Changes at the interface of an 80-residue minibinder against a bacterial ABM domain-containing protein

Target, a bacterial ABM domain-containing protein (possibly one domain of it): MSTAAERKEQSEMTNFVLINPFEVPDEVGDDRFLEGWGRAADYMRSQRGFVGSRLHRAVSPDPRFRFVNVAEWASPQDFRAAVTSPEFRAMAAGTPPNHPALYEVVRVV
Starting minibinder: MSEEAIRLVRALRYLLGNAKDVVEKMGKDMEYASYQVKRYIEAIEDLTKELIEEGGDPEILKKIKEELEEVIEKFKKVKS

This is the structural model for those sequences.
């Protein structure tokens, strides 16, 4: 039987992370992108299993991915329900090219 | 209509509104706008199919299809 510390660490390692890099073209300004992202985030915030999200702006010069979203979800099932909903599909359709995938932690250092 | 059909109608109306806006603004941002319109058209077609399967109101379906065709026609004119 795992110790309490091991159970907590295992629980944290079973959370799932959406990582979604966006190829945002130059003609789409930061404010325009952030407004669209914000509407989708408002929807996701109320979905079952959503833990939180952090949208990152590139600080490197000439980035392929000007923004990367990192969001935590409690389960793949909750994530799939959210992203297949009509509401999210409508909000996400106009998003710049993006490459979402759900990940699990396999190593922590 | 069912709860699921109502959700689909709401999503389709949202998609149609955005697609119309992008088509109206095409010209200066042609490449990106073309990408967006294609994404909107695909999503509208997918959700319309689901709405038909959910027994969507025939008059609502007719209006959605008419608005989609208007978007496609305007898109073709800008691209030609």
């Amino acid at each position: 039987m795992s110790t309490a510390a091991e159970r907590k660490e295992q629980s944290e390692m079973t959370n799932f992370v959406l990582i979604n890099p966006f190829e945002v073209p130059d003609e789409v300004g930061d404010d325009r992108f952030l407004e669209g992202w914000g509407r989708a985030a408002d929807y996701m915030r109320s979905q079952r299993g959503f833990v939180g999200s952090r949208l990152h702006r590139a600080v490197s010069p000439d980035p392929r991915f000007r923004f990367v979203n990192v969001a935590e979800w409690a389960s793949p099932q909750d994530f799939r329900a959210a992203v297949t909903s009509p509401e999210f599909r409508a909000m996400a359709a106009g998003t710049p090219p993006n490459h979402p995938a759900l990940y699990e932690v396999v190593r922590v250092v | 209509m069912s709860e699921e059909a109502i959700r689909l109608v709401r999503a389709l109306r949202y998609l149609l509104g955005n697609a119309k806006d992008v088509v109206e603004k095409m010209g200066k941002d042609m490449e990106y706008a073309s990408y967006q319109v294609k994404r909107y058209i695909e999503a509208i077609e997918d959700l319309t199919k689901e709405l038909i399967e959910e027994g969507g109101d025939p008059e609502i379906l007719k209006k959605i299809k008419e608005e989609l065709e208007e978007v496609i026609e305007k898109f073709k004119k800008v691209k030609s």

The site on the target combines a helical stretch (P86, E87, R89, A90, M91, A93) with loop residues P25, E27, V28 and G94 to P97. Much of it is proline, alanine and glycine, with charges at E27, E87 and R89. In the starting model, binder helix 1 covered P86 with R7, L8 and A11 and reached A90 with Y14 and L15, while R7 also formed a salt bridge with E87. Binder helix 2 placed Y32, Y35, Q36, R39 and Y40 along the loops and A93, and its E50 paired with R89. Every structure here is a computed model, and every verdict on binding comes from a predicted interface score, not from an experiment. The parent sequence means the best design so far, and each candidate was built from it and compared with it.

1. The first candidate carried one change, Y14V, in binder helix 1. Y14 had packed against target A90 and M91 and hydrogen-bonded to target R39. Computed binding stayed level with the parent sequence, which was kept. V14 still touched A90 but lost M91 and the hydrogen bond. Valine is smaller and has no hydroxyl, which accounts for the lost contacts, though the prediction put no clear price on them.

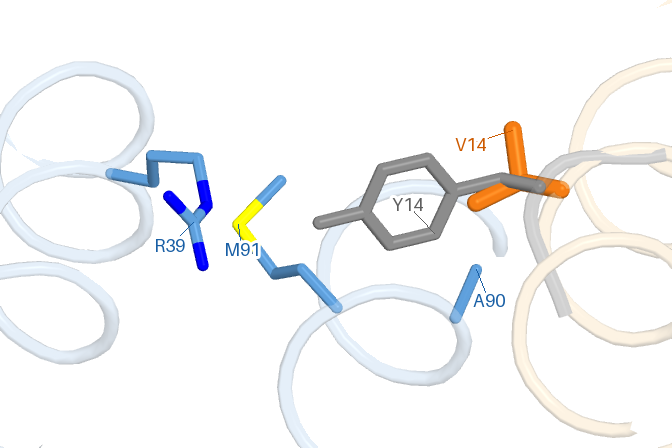
Close-up of Y14V with target residues R39, A90 and M91; the old side chain is gray, the new one orange and the target's residues blue. Here and below, any dashes link polar atoms that lie close in one sampled model; the discussion ignores those that don't recur across predictions.

2. The next change was Y32W, at the start of binder helix 2. Y32 had sat against target P25, E27, V28 and P96. The candidate scored about the same as the parent sequence, so nothing was carried forward. W32 kept all four neighbors, while Y14 lost its hydrogen bond to target R39 and Y35 lost its bond to the backbone of T95. One large aromatic replaced another, which probably explains why the local packing survived.

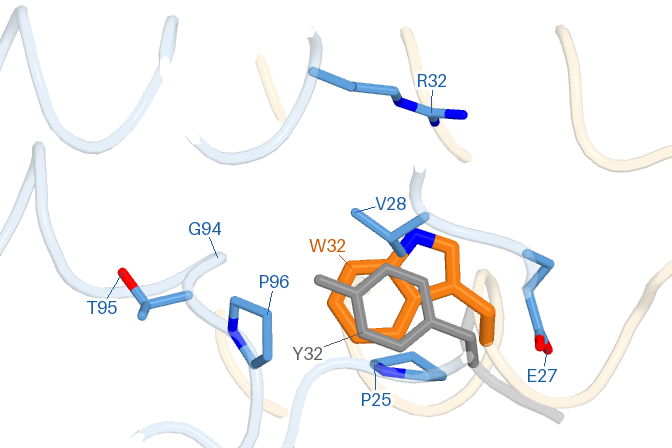
Close-up of Y32W with target residues P25, E27, V28, R32, G94, T95 and P96.

3. Y40S changed a helix 2 tyrosine that had packed on target A93 and G94. This one is expected to reduce affinity, and the parent sequence stayed in place. The model no longer placed S40 with confidence, so no new contacts can be read. Serine is small and polar, and the likely loss is the broad aromatic surface that had covered A93 and G94.

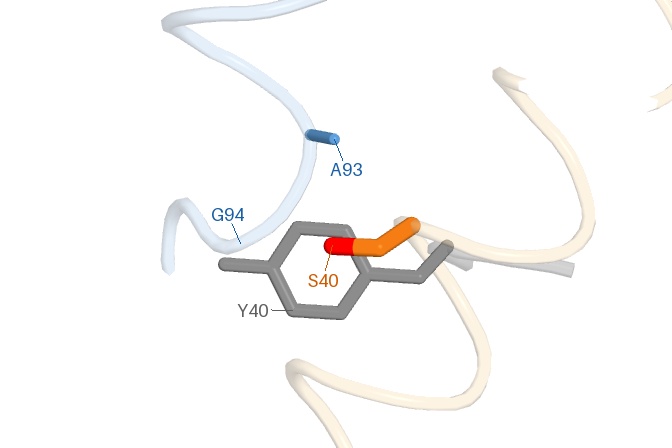
Close-up of Y40S with target residues A93 and G94.

4. Four changes came together here: Y14Q, L15E, D29E and Y40H. In the parent sequence, Y14 touched A90 and M91 and bonded to target R39, L15 packed on A90, D29 in the loop between the helices lay against E27, and Y40 covered A93 and G94. Computed binding went down, and the candidate was dropped. None of the four new residues was positioned reliably. Putting a charge at position 15, against an alanine, may have hurt, but the set can't be separated into individual effects.

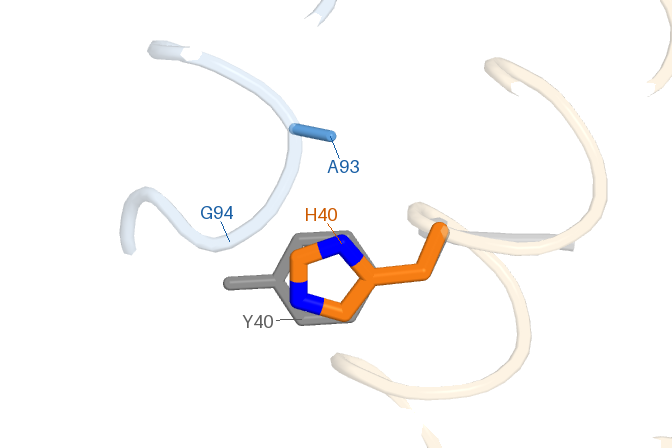
Close-up of Y40H with target residues A93 and G94.

5. R39E reversed the charge of a helix 2 residue. The binder's R39 had packed on target A93 and hydrogen-bonded to the backbone of A92, A93 and T95. The prediction showed no real difference, and the parent sequence was retained. E39 made only slight contact with A93 and G94, Q36 gained packing on G94, and Y14 lost its bond to the target's own R39. The contacts don't explain why losing so many hydrogen bonds cost nothing in the score.

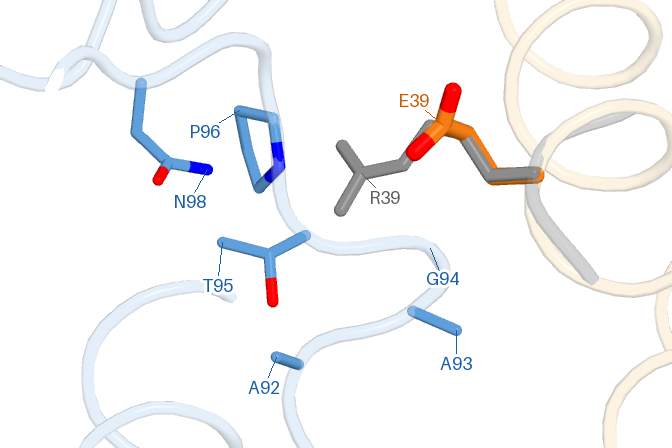
Close-up of R39E with target residues A92, A93, G94, T95, P96 and N98.

6. This candidate combined E4M, L15R, D29K and Y35L. E4 had only grazed P86, L15 had packed on A90, D29 on E27, and Y35 had covered P96 and P97 while bonding to the backbone of T95. It scored below the parent sequence and was not carried forward. The model gave no trustworthy placement for any of the new side chains. Y35L removed an aromatic ring from beside two prolines, a plausible contributor, but the blame can't be assigned within the group.

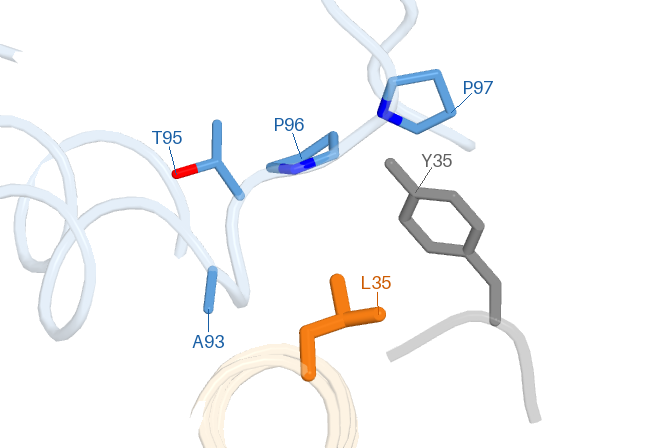
Close-up of Y35L, laid onto the earlier design's pose, with target residues A93, T95, P96 and P97.

7. L15Q tested position 15 by itself. L15 had packed on target A90 from helix 1. The change is expected to reduce affinity, so leucine remained. Q15 had no dependable position in the model. Glutamine is similar in size to leucine but polar, which suggests that this spot against an alanine needs a greasy side chain.

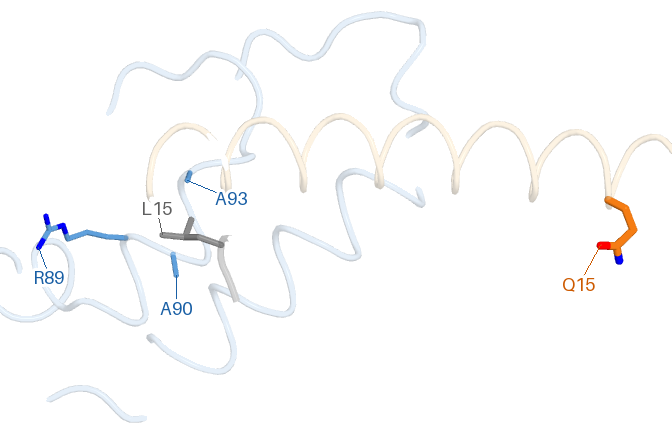
Close-up of L15Q, laid onto the earlier design's pose, with target residues R89, A90 and A93.

8. Y32F returned to position 32, where Y32 had packed on P25, E27, V28 and P96. Here computed binding went up, and F32 became part of the parent sequence. F32 kept P25, V28 and P96 and exchanged E27 for target R32, while Y35 lost its bond to the T95 backbone. Phenylalanine keeps the ring and drops a hydroxyl that had made no hydrogen bond to the target, which may suit this largely nonpolar patch.

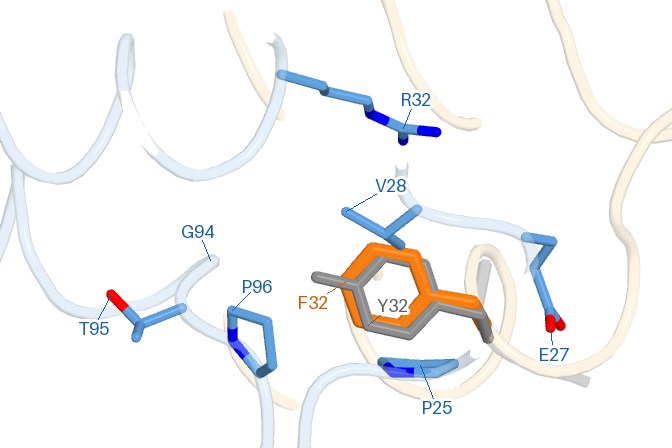
Close-up of Y32F with target residues P25, E27, V28, R32, G94, T95 and P96.

9. E4Y and A43R were made together. E4, near the start of helix 1, had only brushed P86, and A43 in helix 2 had only brushed A93. The pair is expected to enhance affinity, and both changes were adopted. Y4 now packed on P86 and hydrogen-bonded to R89, and R43 packed on R89 and A93. Larger side chains probably let two marginal positions reach more of the target, though the gain can't be divided between them.

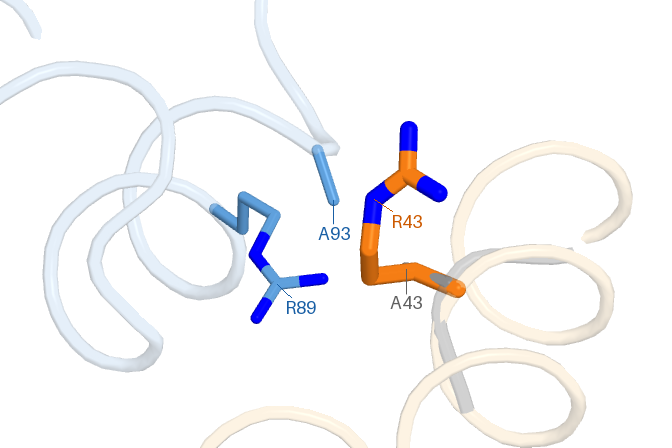
Close-up of A43R with target residues R89 and A93.

10. Next came Y14F with R39K. In the updated parent sequence, Y14 packed on A90 and M91 without a hydrogen bond, and the binder's R39 made only marginal contact with A93. The double change scored above the parent sequence and replaced it. F14 kept A90 and M91, and K39 still barely met A93. With the contacts unchanged, they don't account for the gain. Shedding an unpaired hydroxyl at position 14 is one possibility.

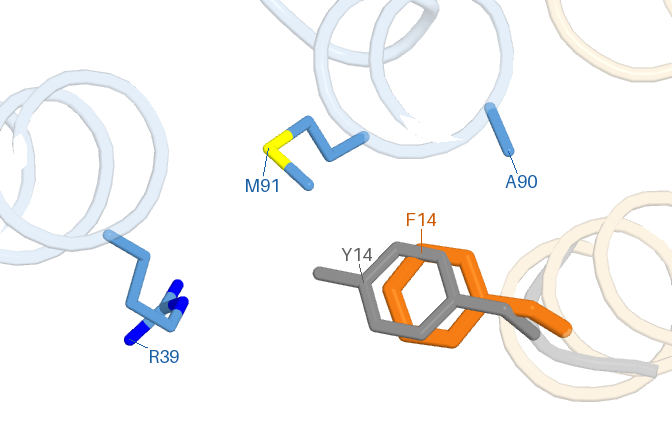
Close-up of Y14F with target residues R39, A90 and M91.

11. E31K swapped a negative charge for a positive one at the start of helix 2, where E31 had no steady contact with the target. Computed binding rose, and K31 was kept. K31 made no steady contact either, but the backbone of neighboring F32 gained a hydrogen bond to E27. A positive charge in the neighborhood of acidic E27 may be favorable, though the contacts show no direct pairing.

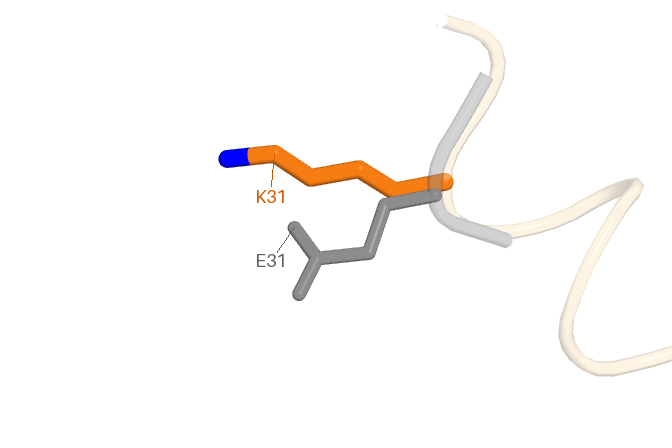
Close-up of E31K, with no target residue close enough to be drawn.

12. D46E lengthened an acidic side chain in helix 2 that had made only slight contact with R89. The result was a tie, so D46 stayed. E46 had no steady contact with the target. The charge was the same and the original contact was minor, which fits a flat result.

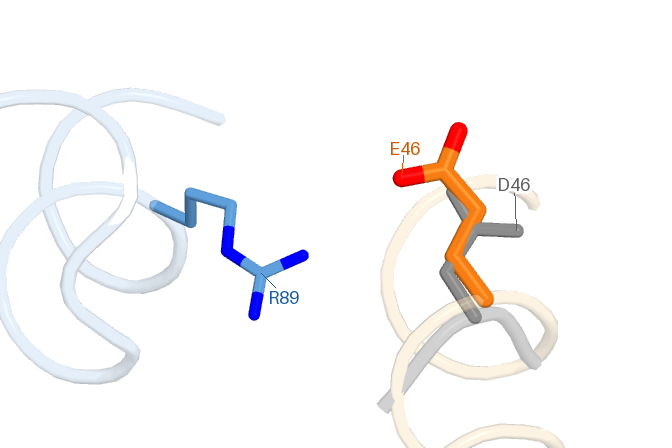
Close-up of D46E with target residue R89.

13. Four contact residues changed at once: F14V, L15D, Q36R and Y40F. F14 had packed on A90 and M91, L15 on A90, and Y40 on A93 and G94, while Q36 had hydrogen-bonded to the backbone of G94. The candidate scored far below the parent sequence and was discarded. None of the replacements was placed with confidence. A negative charge in place of L15 is a likely problem, but the drop belongs to the whole set, and Y40F in particular can't be judged from it.

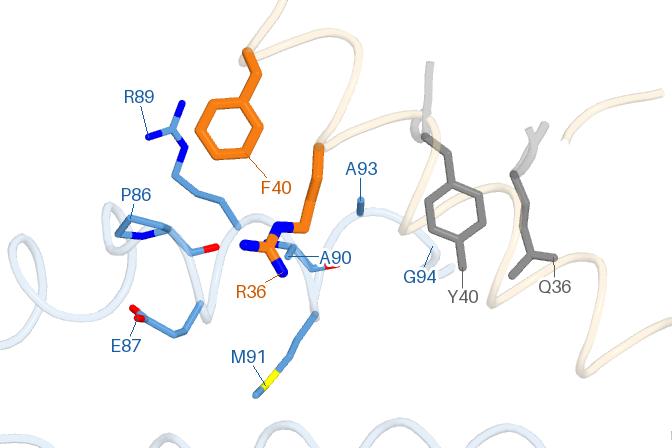
Close-up of Q36R and Y40F, laid onto the earlier design's pose, with target residues P86, E87, R89, A90, M91, A93 and G94.

14. A11V enlarged a small helix 1 residue that had packed on P86. Despite the added bulk, it is expected to reduce affinity, and A11 was retained. V11 touched P86, E87 and A90, more of the target than before, but F14 lost M91. The larger side chain may have crowded a tight spot and disturbed its neighbor.

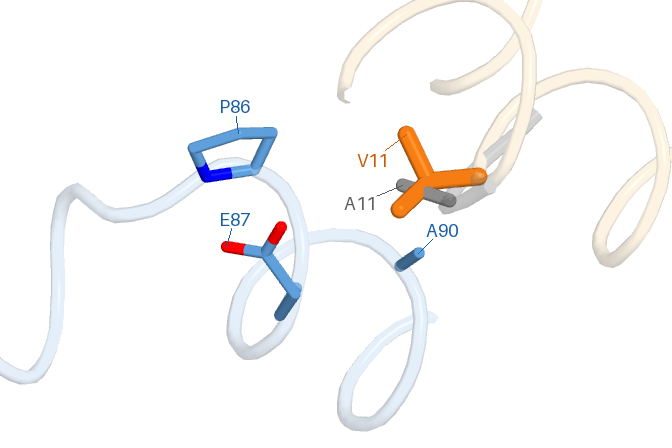
Close-up of A11V with target residues P86, E87 and A90.

15. E45N replaced a charged helix 2 residue that had no steady contact with the target. This candidate scored above the parent sequence, and N45 was carried forward. N45 had no steady contact either. The change removed a negative charge, but nothing in the contacts explains the predicted gain.

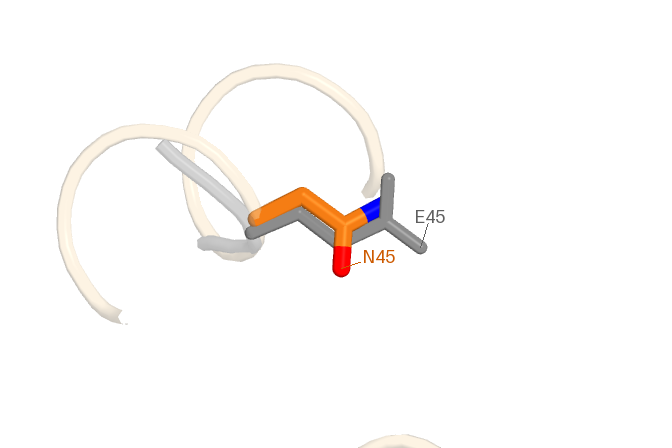
Close-up of E45N, with no target residue close enough to be drawn.

16. V22T, late in helix 1, was paired with L68K in helix 3. Neither V22 nor L68 had met the target steadily. Computed binding went down, and both changes were left out. The new residues made no steady contact, and F32 even gained packing on target R32, so the interface doesn't explain the loss. Trading nonpolar residues for polar ones may have weakened the binder's own packing.

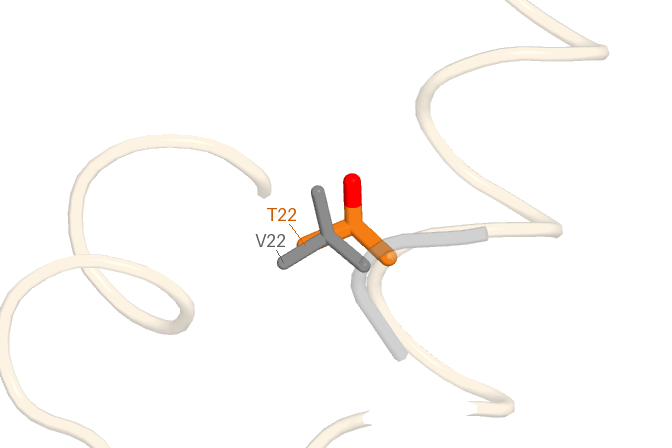
Close-up of V22T, with no target residue close enough to be drawn.

17. The last candidate joined L12I in helix 1, G27N and M30S in the loop, and L68K in helix 3. None of the original residues had a steady target contact. The set is expected to enhance affinity, and all four changes were accepted. S30 gained a hydrogen bond to E27, and F32 packed on target R32, while I12, N27 and K68 stayed clear of the target. Replacing greasy M30 with a small polar residue beside an acid probably helped, but the four were never separated.

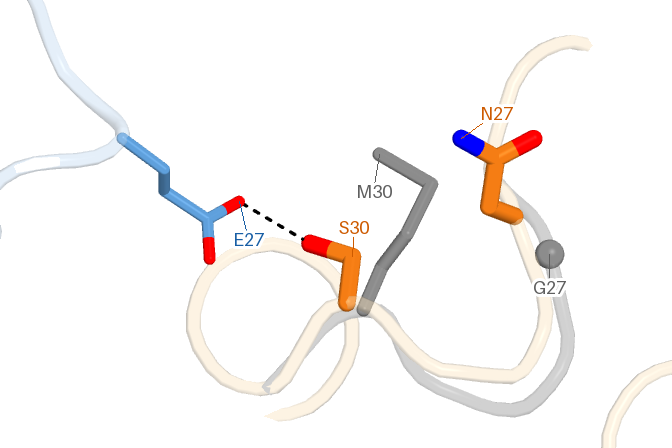
Close-up of M30S and G27N with target residue E27.

This seventeenth candidate was the best overall, predicted to bind far better than the starting design, with a confidently modelled interface. Whether it binds in reality is unknown.

Final minibinder: MSEYAIRLVRAIRFLLGNAKDVVEKMNKDSKFASYQVKKYIERINDLTKELIEEGGDPEILKKIKEEKEEVIEKFKKVKS

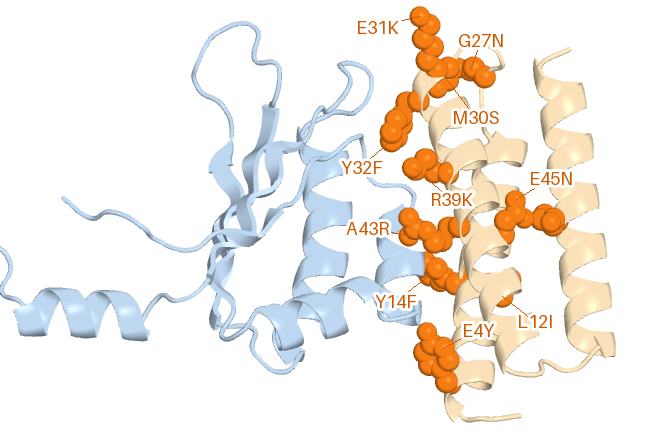
The whole final complex, with the target pale blue, the binder pale orange and the side chains that differ from the start shown as orange spheres.

What does this target want from a binder? The predictions favor a nonpolar helix 1 face over P86, A90 and M91. L15 is the clearest case: glutamine alone lowered the score, and every set that put a charge there also did worse. Position 11 favors small alanine over valine. Position 14 is more tolerant, since valine alone matched tyrosine early on, and phenylalanine appeared in a better pair.

On helix 2, position 32 wants an aromatic against P25, V28 and P96, with phenylalanine scoring above tyrosine, and tryptophan only matching it. Y40 should not become serine, while histidine and phenylalanine there were tried only in mixed sets. Keeping Y35 beside P96 and P97 and Q36 at the G94 backbone is sensible, though neither was tested alone.

At the edges, the predictions favor longer side chains that reach P86, R89 and A93, as Y4 and R43 did together, and a small polar residue near E27, as with S30. R7 and E50, which pair with E87 and R89, were never varied. Away from direct contact, E31K and E45N each raised the score alone, so less negative charge there looks favorable, for reasons the contacts leave open. The main things to avoid are polar or charged residues at position 15, extra bulk at position 11 and loss of the aromatic ring at position 40.